# Fitting a nanobody to the helices of FliJ

A glutamate sits in the middle of a helical patch on FliJ, with an arginine, leucines and aromatic rings for neighbours. Our target is this flagellar protein from Pseudomonadota, and our binder is a nanobody. A prediction model supplies every structure and binding outcome here; nothing is measured.

The target: MSKTLNTLLKISQKKLDDQTQVIADLNNKKQAFIDEKTRLKQAIITEIDSVKDDSLGFNMAHNFAVKAKAGIAYLDDQMIKIDELIEQEKEVMKGLFLEKKRHEILLEEYNRKKKAEYNKKVQNQMDDFNSIAFINKAK

The starting nanobody: QVQLQESGGGLVQPGGSLRLSCAASGDVFSIFEMGWYRQSPGKQRELVATIMALGATYHVYSVKGRFTISRENAKNAWYLQMNSLKPEDTGVYYCHAITFAGVDSWGQGTQVTVSS

Predicted complex (target, then binder):
């Protein structure tokens, strides 16, 4: 029984560890989108400044800015989707934590019952010894 | 409108290395996100790594530190360097591109087999 409960605890802990990694991985993916968005915003500013005194370069800077803004919109949409996934995986993690907690409670109850059984056996042995000692003393 | 062709797959021993290549043609200046997916037998296609137009990269945890995505803008190509290969990495690898408009393009796939 306790070996089976210990195995269930190990499985529950591995599920929690795996789920923690799933959430961390989603956050890392989101960070890559944030980094690219920051680079796109700065690139728009830099491109405009570089052609400020060059009318021939203005159309190229405009075309870049249009594409970069479309990229930013795409990244914003992807980040919304990632946030939704993160929330879904956090709900999964709550369930896994409760599963582990239930197994911990069962193991604690099992150990408490086994300790009570052992303590009763020890008391019975002491009662037997005292009975023998009493008989020997009466003689 | 974007066409993709993979190459570089094959049979390799555990611990070995392969380099996958993806060549893009067509409307290549519209490509914003470039990447690799893989599909193992009996499993769904999964993301492996991506690289975006200004260089932001992402690698899934199971390949981080072993696989590296990179790109070569002059050739309209991106690569997946796969080191320390494991049998679990076996599958069909697909290159993938997303345009600034959010339109997907896929390659035909290249087989990678990691076996003794």
């Amino acid at each position: 029984m306790s070996k089976t409960l210990n195995t269930l605890l190990k499985i529950s802990q591995k599920k929690l560890d795996d789920q923690t990694q799933v959430i961390a991985d989603l956050n890392n993916k989101k960070q890559a989108f944030i980094d690219e968005k920051t680079r796109l915003k700065q690139a728009i500013i830099t491109e405009i400044d570089s052609v400020k005194d060059d009318s021939l370069g203005f159309n190229m800077a405009h075309n870049f800015a249009v594409k970069a803004k479309a990229g930013i919109a795409y990244l914003d949409d992807q980040m919304i989707k990632i946030d939704e996934l993160i929330e879904q995986e956090k709900e999964v993690m709550k369930g896994l934590f409760l599963e582990k907690k239930r197994h911990e409670i069962l193991l604690e109850e099992y150990n408490r019952k086994k300790k009570a059984e052992y303590n009763k056996k020890v008391q019975n042995q002491m009662d037997d010894f005292n009975s023998i000692a009493f008989i020997n003393k009466a003689k | 409108q974007v066409q993709l062709q993979e190459s570089g797959g094959g049979l390799v021993q555990p611990g070995g290395s392969l380099r996958l290549s993806c060549a893009a043609s067509g409307d290549v200046f519209s490509i914003f996100e470039m990447g690799w997916y893989r599909q193992s037998p009996g499993k769904q296609r999964e993301l492996v790594a991506t690289i975006m137009a200004l260089g932001a990269t992402y690698h899934v945890y199971s390949v981080k530190g072993r696989f590296t995505i990179s790109r070569e803008n002059a050739k309209n190509a991106w690569y997946l360097q796969m080191n320390s290969l494991k049998p679990e990495d076996t599958g069909v690898y697909y290159c993938h591109a997303i345009t600034f408009a959010g339109v997907d393009s896929w390659g035909q796939g290249t087989q990678v087999t990691v076996s003794s």

Numbering runs sequentially along each chain, with no antibody scheme. That glutamate is the target's E36, and the nanobody's CDR1 and CDR2 loops both reach it. Each step changes the baseline, meaning the best design so far.

## 1. F29->S/I98->R

The binder's F29, in CDR1, hydrogen-bonds through its backbone to target K67, and I98, in CDR3, rests against target Y74. Is predicted binding preserved with F29->S/I98->R?

Yes, essentially, and the baseline stays. S29 only grazes K67, but R98 still lies against Y74, perhaps because arginine's long stem can stand in for isoleucine.

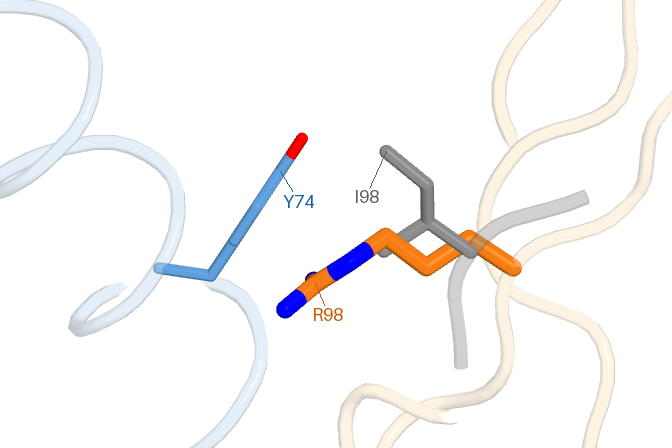
I98->R beside target Y74, with the old side chain gray, the new one orange and target residues blue. Throughout, dashed lines are the polar contacts of just the one model drawn; the discussion ignores those that don't recur across predictions.

## 2. M52->F

In CDR2, M52 touches the target's A32, F33 and E36. Is M52->F a neutral change for predicted binding?

No, it's beneficial, and it joins the baseline. F52 keeps those neighbours and reaches target L75, while the binder's A56 picks up target D35. A broad, rigid ring probably fills this largely hydrophobic spot better than flexible methionine.

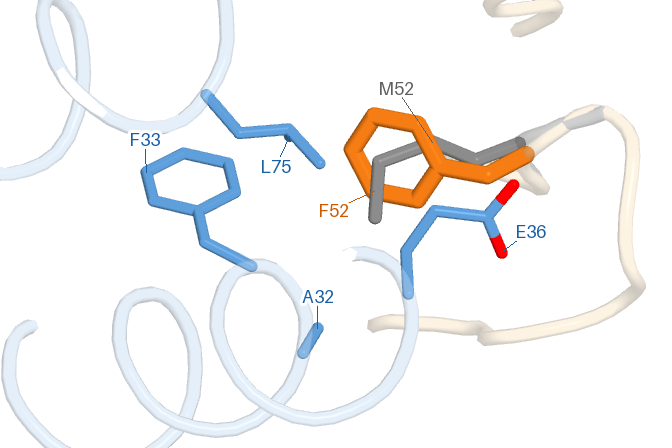
M52->F among target A32, F33, E36 and L75.

## 3. F52->W/F100->L

The new F52 spans target A32, F33, E36 and L75, while F100 in CDR3 leans on target K67 and G71. If you try F52->W/F100->L, what outcome would you anticipate?

A steep decline in predicted binding, with no reliable placement for the nanobody. Tryptophan may overfill the space that phenylalanine fits, though the two changes can't be separated here.

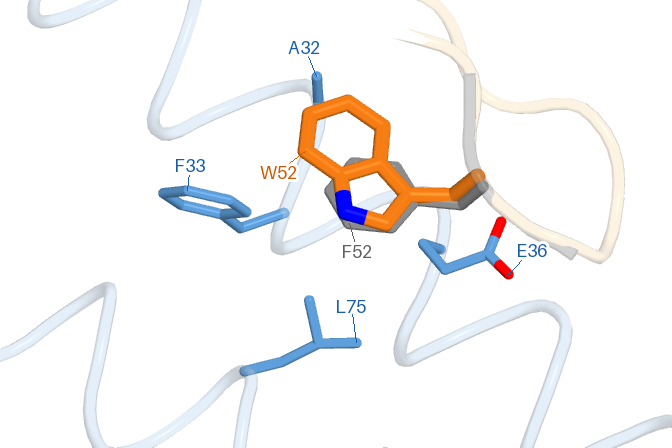
F52->W with target A32, F33, E36 and L75.

## 4. G55->K

G55, in CDR2, makes a backbone hydrogen bond to target R39. Is G55->K predicted to strengthen or weaken binding?

To weaken it greatly. K55 merely brushes target E36, and the backbone bonds to R39 from binder positions 54 and 55 disappear. The F29 bond to target K67 and the A56 contact with target D35 go too, although Y58 gains a bond to the backbone of target D25. The loop may need a shape that only glycine adopts easily.

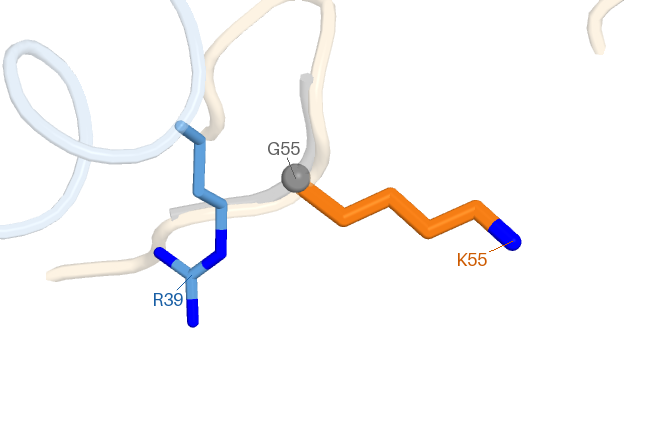
G55->K next to target R39.

## 5. L54->A

Next door, L54 nestles against target E36, R39 and L40, and its backbone bonds to E36 and R39. Going by the predictions, can I order L54->A without worrying about losing binding?

Yes, binding is expected to hold steady, so the baseline stands. A54 keeps those backbone bonds and still touches R39 and L40, and the binder's G55 adds a bond to E36. Elsewhere, binder F29, E33 and F52 lose their links to target K67, Y74 and L75, respectively. The backbone at 54 seems to matter more than leucine's bulk.

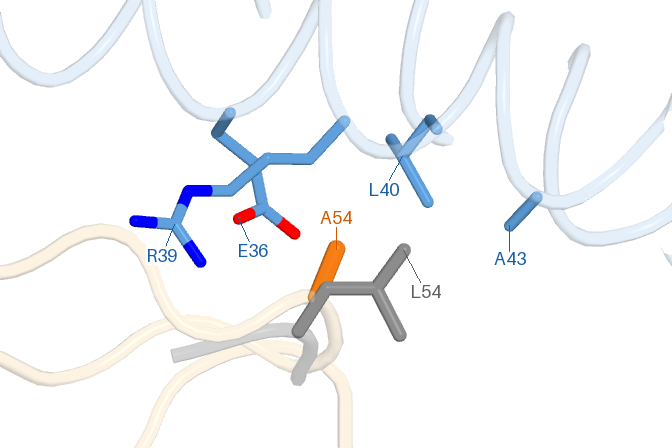
L54->A near target E36, R39, L40 and A43.

## 6. F32->Y

The binder's F32, in CDR1, sits among target E36, L40, G71, Y74 and L75. Does predicted binding survive F32->Y?

No, it's sharply reduced, and the model cannot settle on a complex. Tyrosine adds only a hydroxyl, but a snug, mostly nonpolar pocket may offer it neither room nor a hydrogen-bonding partner.

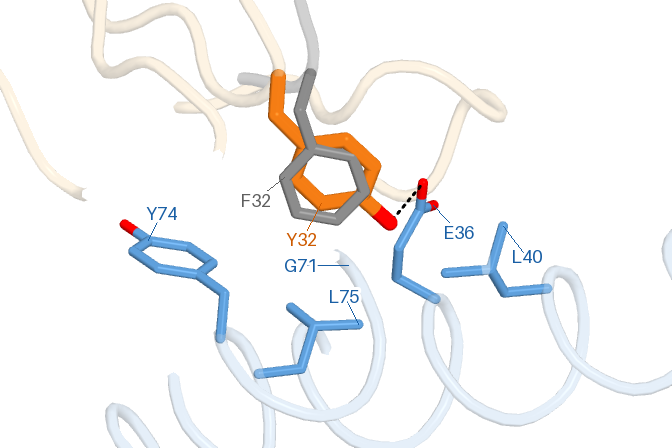
F32->Y amid target E36, L40, G71, Y74 and L75.

## 7. A56->L

A56, in CDR2, lies against target D35 and E36, with a backbone bond to E36. Is A56->L neutral as far as modelled binding goes?

No, it's highly detrimental, and no dependable arrangement emerges. With the loop this close to the helix, leucine likely pushes the backbone away from its partners.

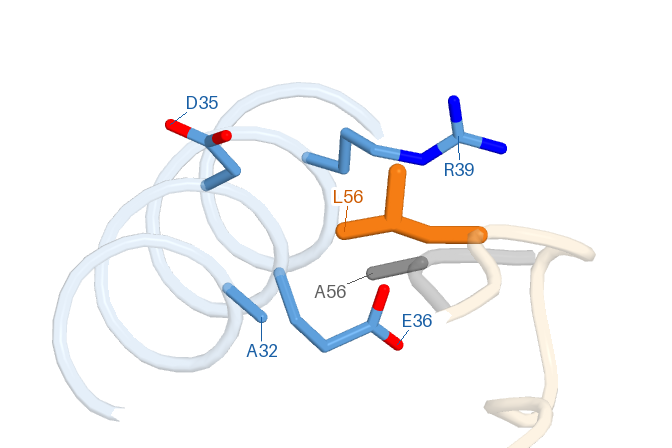
A56->L beside target A32, D35, E36 and R39.

## 8. A53->V

A53 is another CDR2 residue whose backbone bonds to target E36. What would you expect from A53->V?

Essentially no change in predicted binding, and we keep alanine. V53 loses the bond and only skims E36. The rest of the loop's grip on that glutamate presumably suffices.

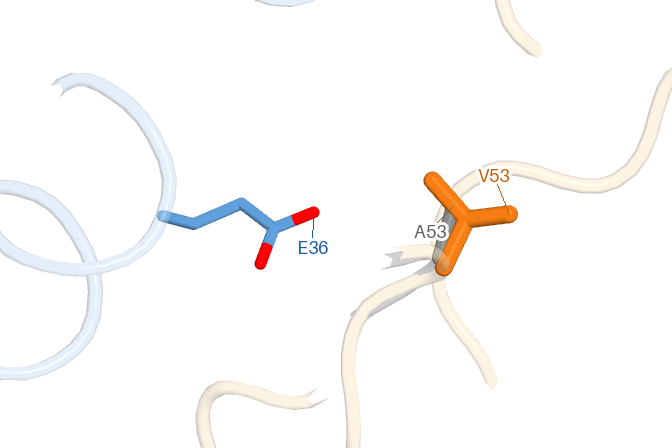
A53->V alongside target E36.

## 9. L54->R/F100->I

The binder's L54 meets target E36, R39 and L40, and F100 covers target K67 and G71. Does the model expect L54->R/F100->I to strengthen or weaken binding?

To weaken it severely, leaving the binder's position uncertain. An arginine at 54 would put positive charge near the target's own R39, and isoleucine at 100 gives up a flat ring. Either could be responsible.

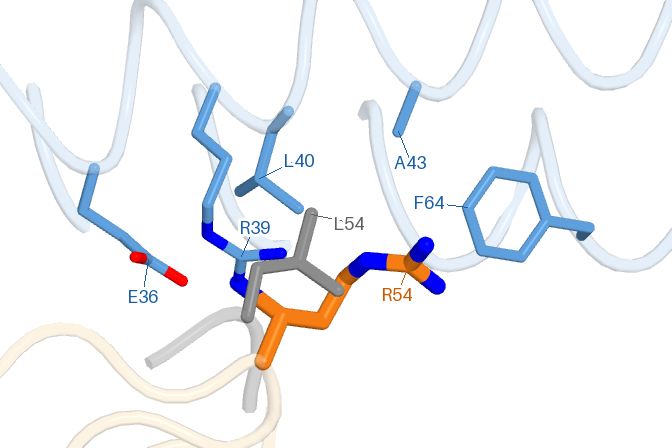
L54->R with target E36, R39, L40, A43 and F64.

## 10. G55->P

We return to the binder's G55 and its backbone bond to target R39. Is G55->P a safe order, as far as the predictions go?

No, binding is expected to drop heavily, and no convincing complex forms. Proline restricts the backbone and lacks an amide hydrogen. Like the lysine result, this suggests the loop relies on glycine's freedom.

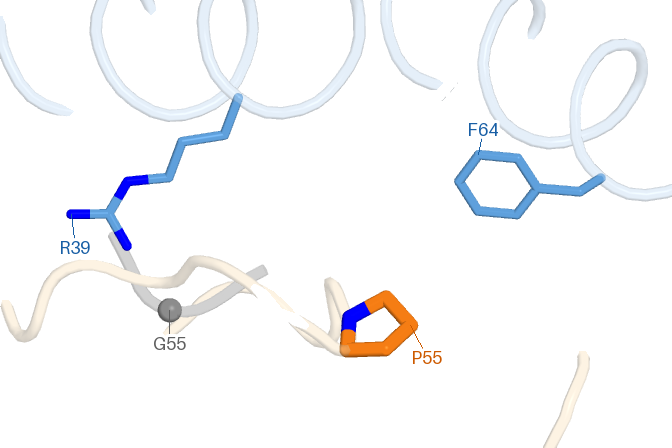
G55->P, overlaid on the baseline pose, near target R39 and F64.

## 11. E33->Y

The binder's E33, in CDR1, hydrogen-bonds to target Y74. Is predicted binding maintained with E33->Y?

No, it's much reduced. Y33 trades that bond for packing against target E36, Y74 and L75. The binder's F32 loses E36 and Y74 and shifts toward target K67, whose bond to binder F29 breaks. Binder L54 and Y58 newly touch target F64 and A32, respectively. The added ring appears to crowd F32 out of its seat, and the fresh contacts don't compensate.

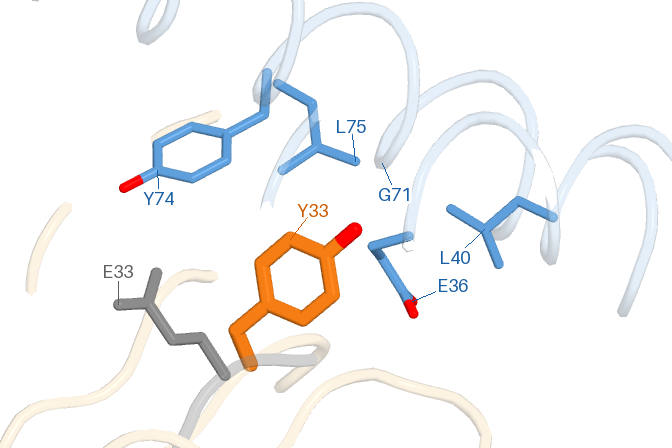
E33->Y among target E36, L40, G71, Y74 and L75.

## 12. Y58->A/F100->L

Y58, in CDR2, lies along target N28 and K29, while F100 meets target K67 and G71. Is removing both rings with Y58->A/F100->L neutral in the model?

No, it's detrimental to predicted binding. A58 hardly reaches the target, and L100 keeps K67 but swaps G71 for target A70. Binder E33 gains a salt bridge to target K29, and binder V60 touches target D25. Lost aromatic surface is a plausible cause, at either position or both.

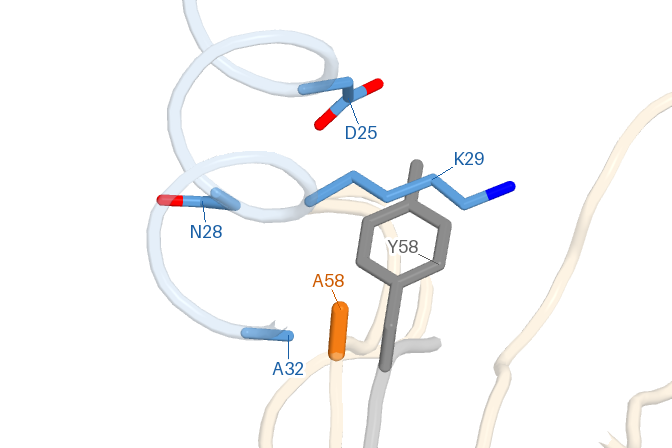
Y58->A facing target D25, N28, K29 and A32.

## 13. A53->L/A56->M

The binder's A53 and A56 both bond through their backbones to target E36, and A56 also touches target D35. If you try A53->L/A56->M, where do you expect binding to go?

The prediction falls a long way. Both bonds vanish, with L53 only glancing off target E36 and L40, and M56 retaining just D35. Binder F29, F32 and F52 lose target K67, E36 and L75, respectively, though Y58 bonds to the backbone of target D25. Crowding at 56 would fit step 7, but L53 may contribute.

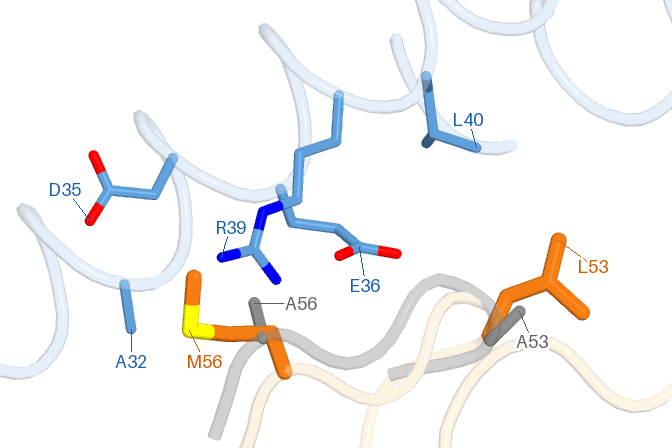
A53->L and A56->M with target A32, D35, E36, R39 and L40.

## 14. A56->K

The binder's A56 is flanked by the acidic D35 and E36 of the target. Is A56->K predicted to strengthen or weaken binding?

To weaken it drastically, with no trustworthy docking. Opposite charges attract, but they need room to meet. Leucine, methionine and lysine all appear here in poorly ranked designs, which points to size as the limit.

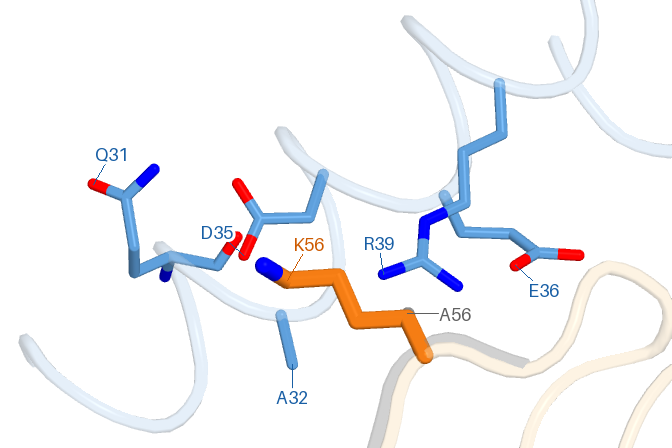
A56->K, overlaid on the baseline pose, beside target Q31, A32, D35, E36 and R39.

## 15. F32->W

The binder's F32 occupies the pocket lined by target E36, L40, G71, Y74 and L75. On the model's advice, can I order F32->W without risking binding?

No, predicted binding plunges, and the model is unsure where the nanobody belongs. As with tyrosine, a larger ring carrying a polar group probably doesn't fit.

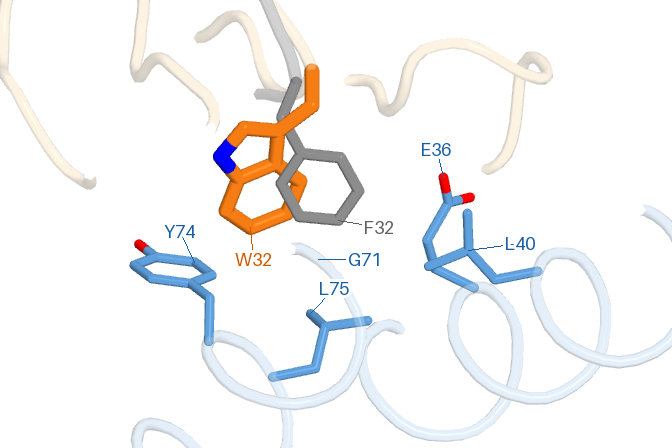
F32->W, overlaid on the baseline pose, amid target E36, L40, G71, Y74 and L75.

## 16. F29->G/F100->Y

Two binder phenylalanines meet target K67: F29 through a backbone bond, and F100 through packing that extends to target G71. Is predicted binding preserved with F29->G/F100->Y?

Preserved and improved, so both changes enter the baseline. G29 keeps the bond, and Y100 touches the same residues as before, so the contacts don't explain the gain. Glycine may relax CDR1, or the hydroxyl may suit the polar surroundings of K67, but neither change is tried alone.

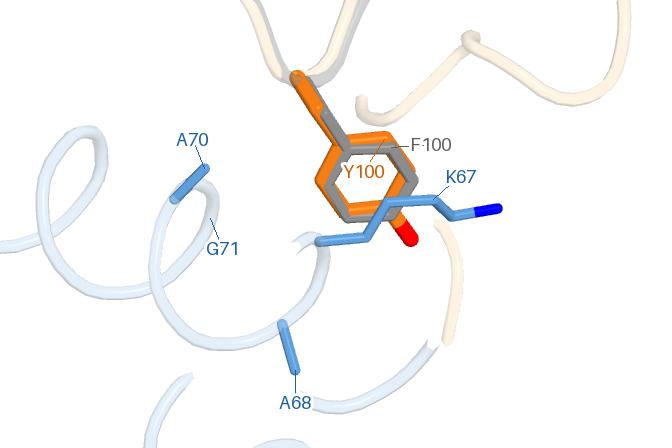
F100->Y against target K67, A68, A70 and G71.

## 17. F32->L/T57->K

The binder's F32 touches target E36, L40, G71, Y74 and L75, whereas T57 in CDR2 just grazes target A32. Is F32->L/T57->K neutral for predicted binding?

Yes, about neutral, and it isn't carried forward. L32 keeps all those neighbours except L40, K57 stays peripheral, and binder Y100 gains target A68. The pocket apparently accepts a smaller hydrophobic residue, at least in this pairing.

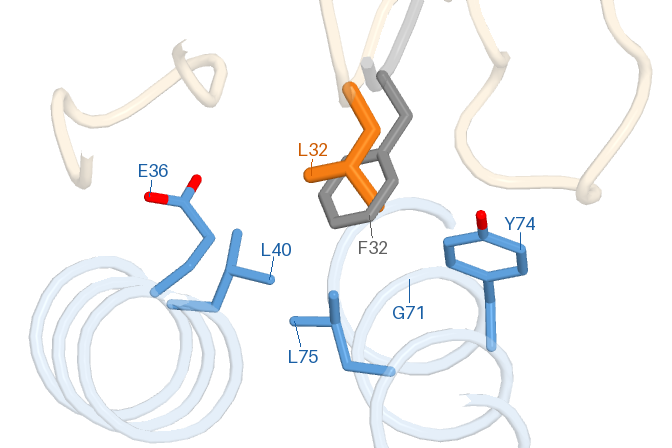
F32->L within target E36, L40, G71, Y74 and L75.

## 18. G55->V/Y100->N

The binder's G55 bonds to target R39, and Y100 rests on target K67 and G71. What would you anticipate from G55->V/Y100->N?

A major decline in predicted binding, without a credible bound structure. Valine could distort CDR2, in line with the other glycine replacements, but asparagine also removes the ring at 100, so the blame may be shared.

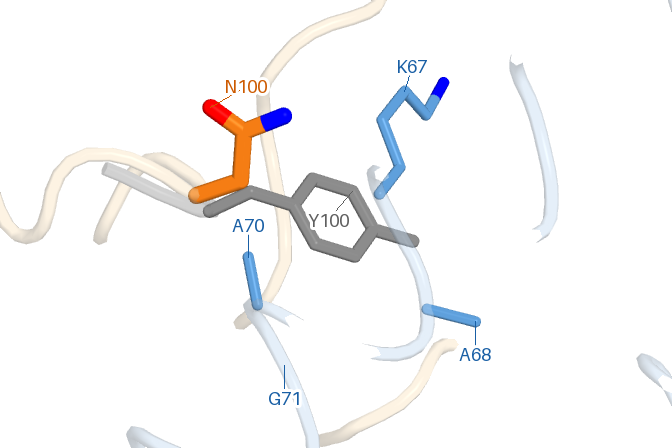
Y100->N, overlaid on the baseline pose, near target K67, A68, A70 and G71.

## What FliJ wants from a binder

The best design comes from step 16 and carries F29->G/M52->F/F100->Y. It ranks far above the start, with a confidently modelled interface.

Its sequence: QVQLQESGGGLVQPGGSLRLSCAASGDVGSIFEMGWYRQSPGKQRELVATIFALGATYHVYSVKGRFTISRENAKNAWYLQMNSLKPEDTGVYYCHAITYAGVDSWGQGTQVTVSS

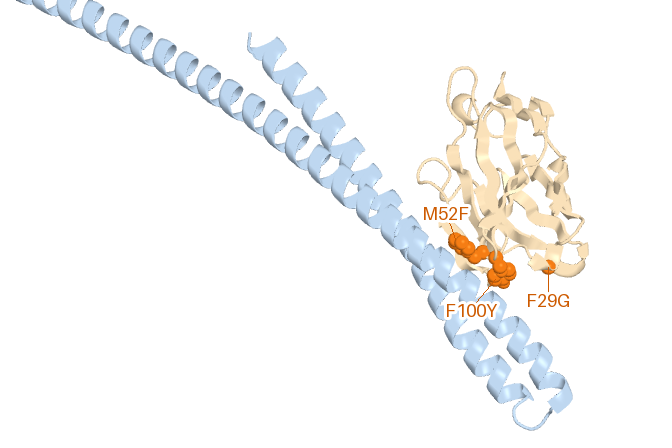
The final complex, with FliJ pale blue, the nanobody pale orange and side chains that differ from the start as orange spheres.

The predictions favor a compact CDR2 whose backbone, from 53 to 56, hydrogen-bonds to target E36 and R39. Keep glycine at binder position 55 and alanine at 56. There is more latitude at 53, which takes valine, and at 54, which takes alanine.

Beside that loop, the model prefers well-sized hydrophobic residues: phenylalanine at binder position 52, against target F33 and L75, and phenylalanine or possibly leucine at 32, between target L40, G71, Y74 and L75. It also favors keeping binder E33 for its bond to target Y74. Rings at binder positions 58 and 100, over target N28/K29 and K67/G71, look useful, and 29 needs no large side chain, though all three are only tested in paired changes.

Above all, the predictions warn against crowding the binder's core contacts: avoid tyrosine or tryptophan at 32, tyrosine at 33, replacements for glycine at 55, and long side chains at 56, even when their charge complements the target.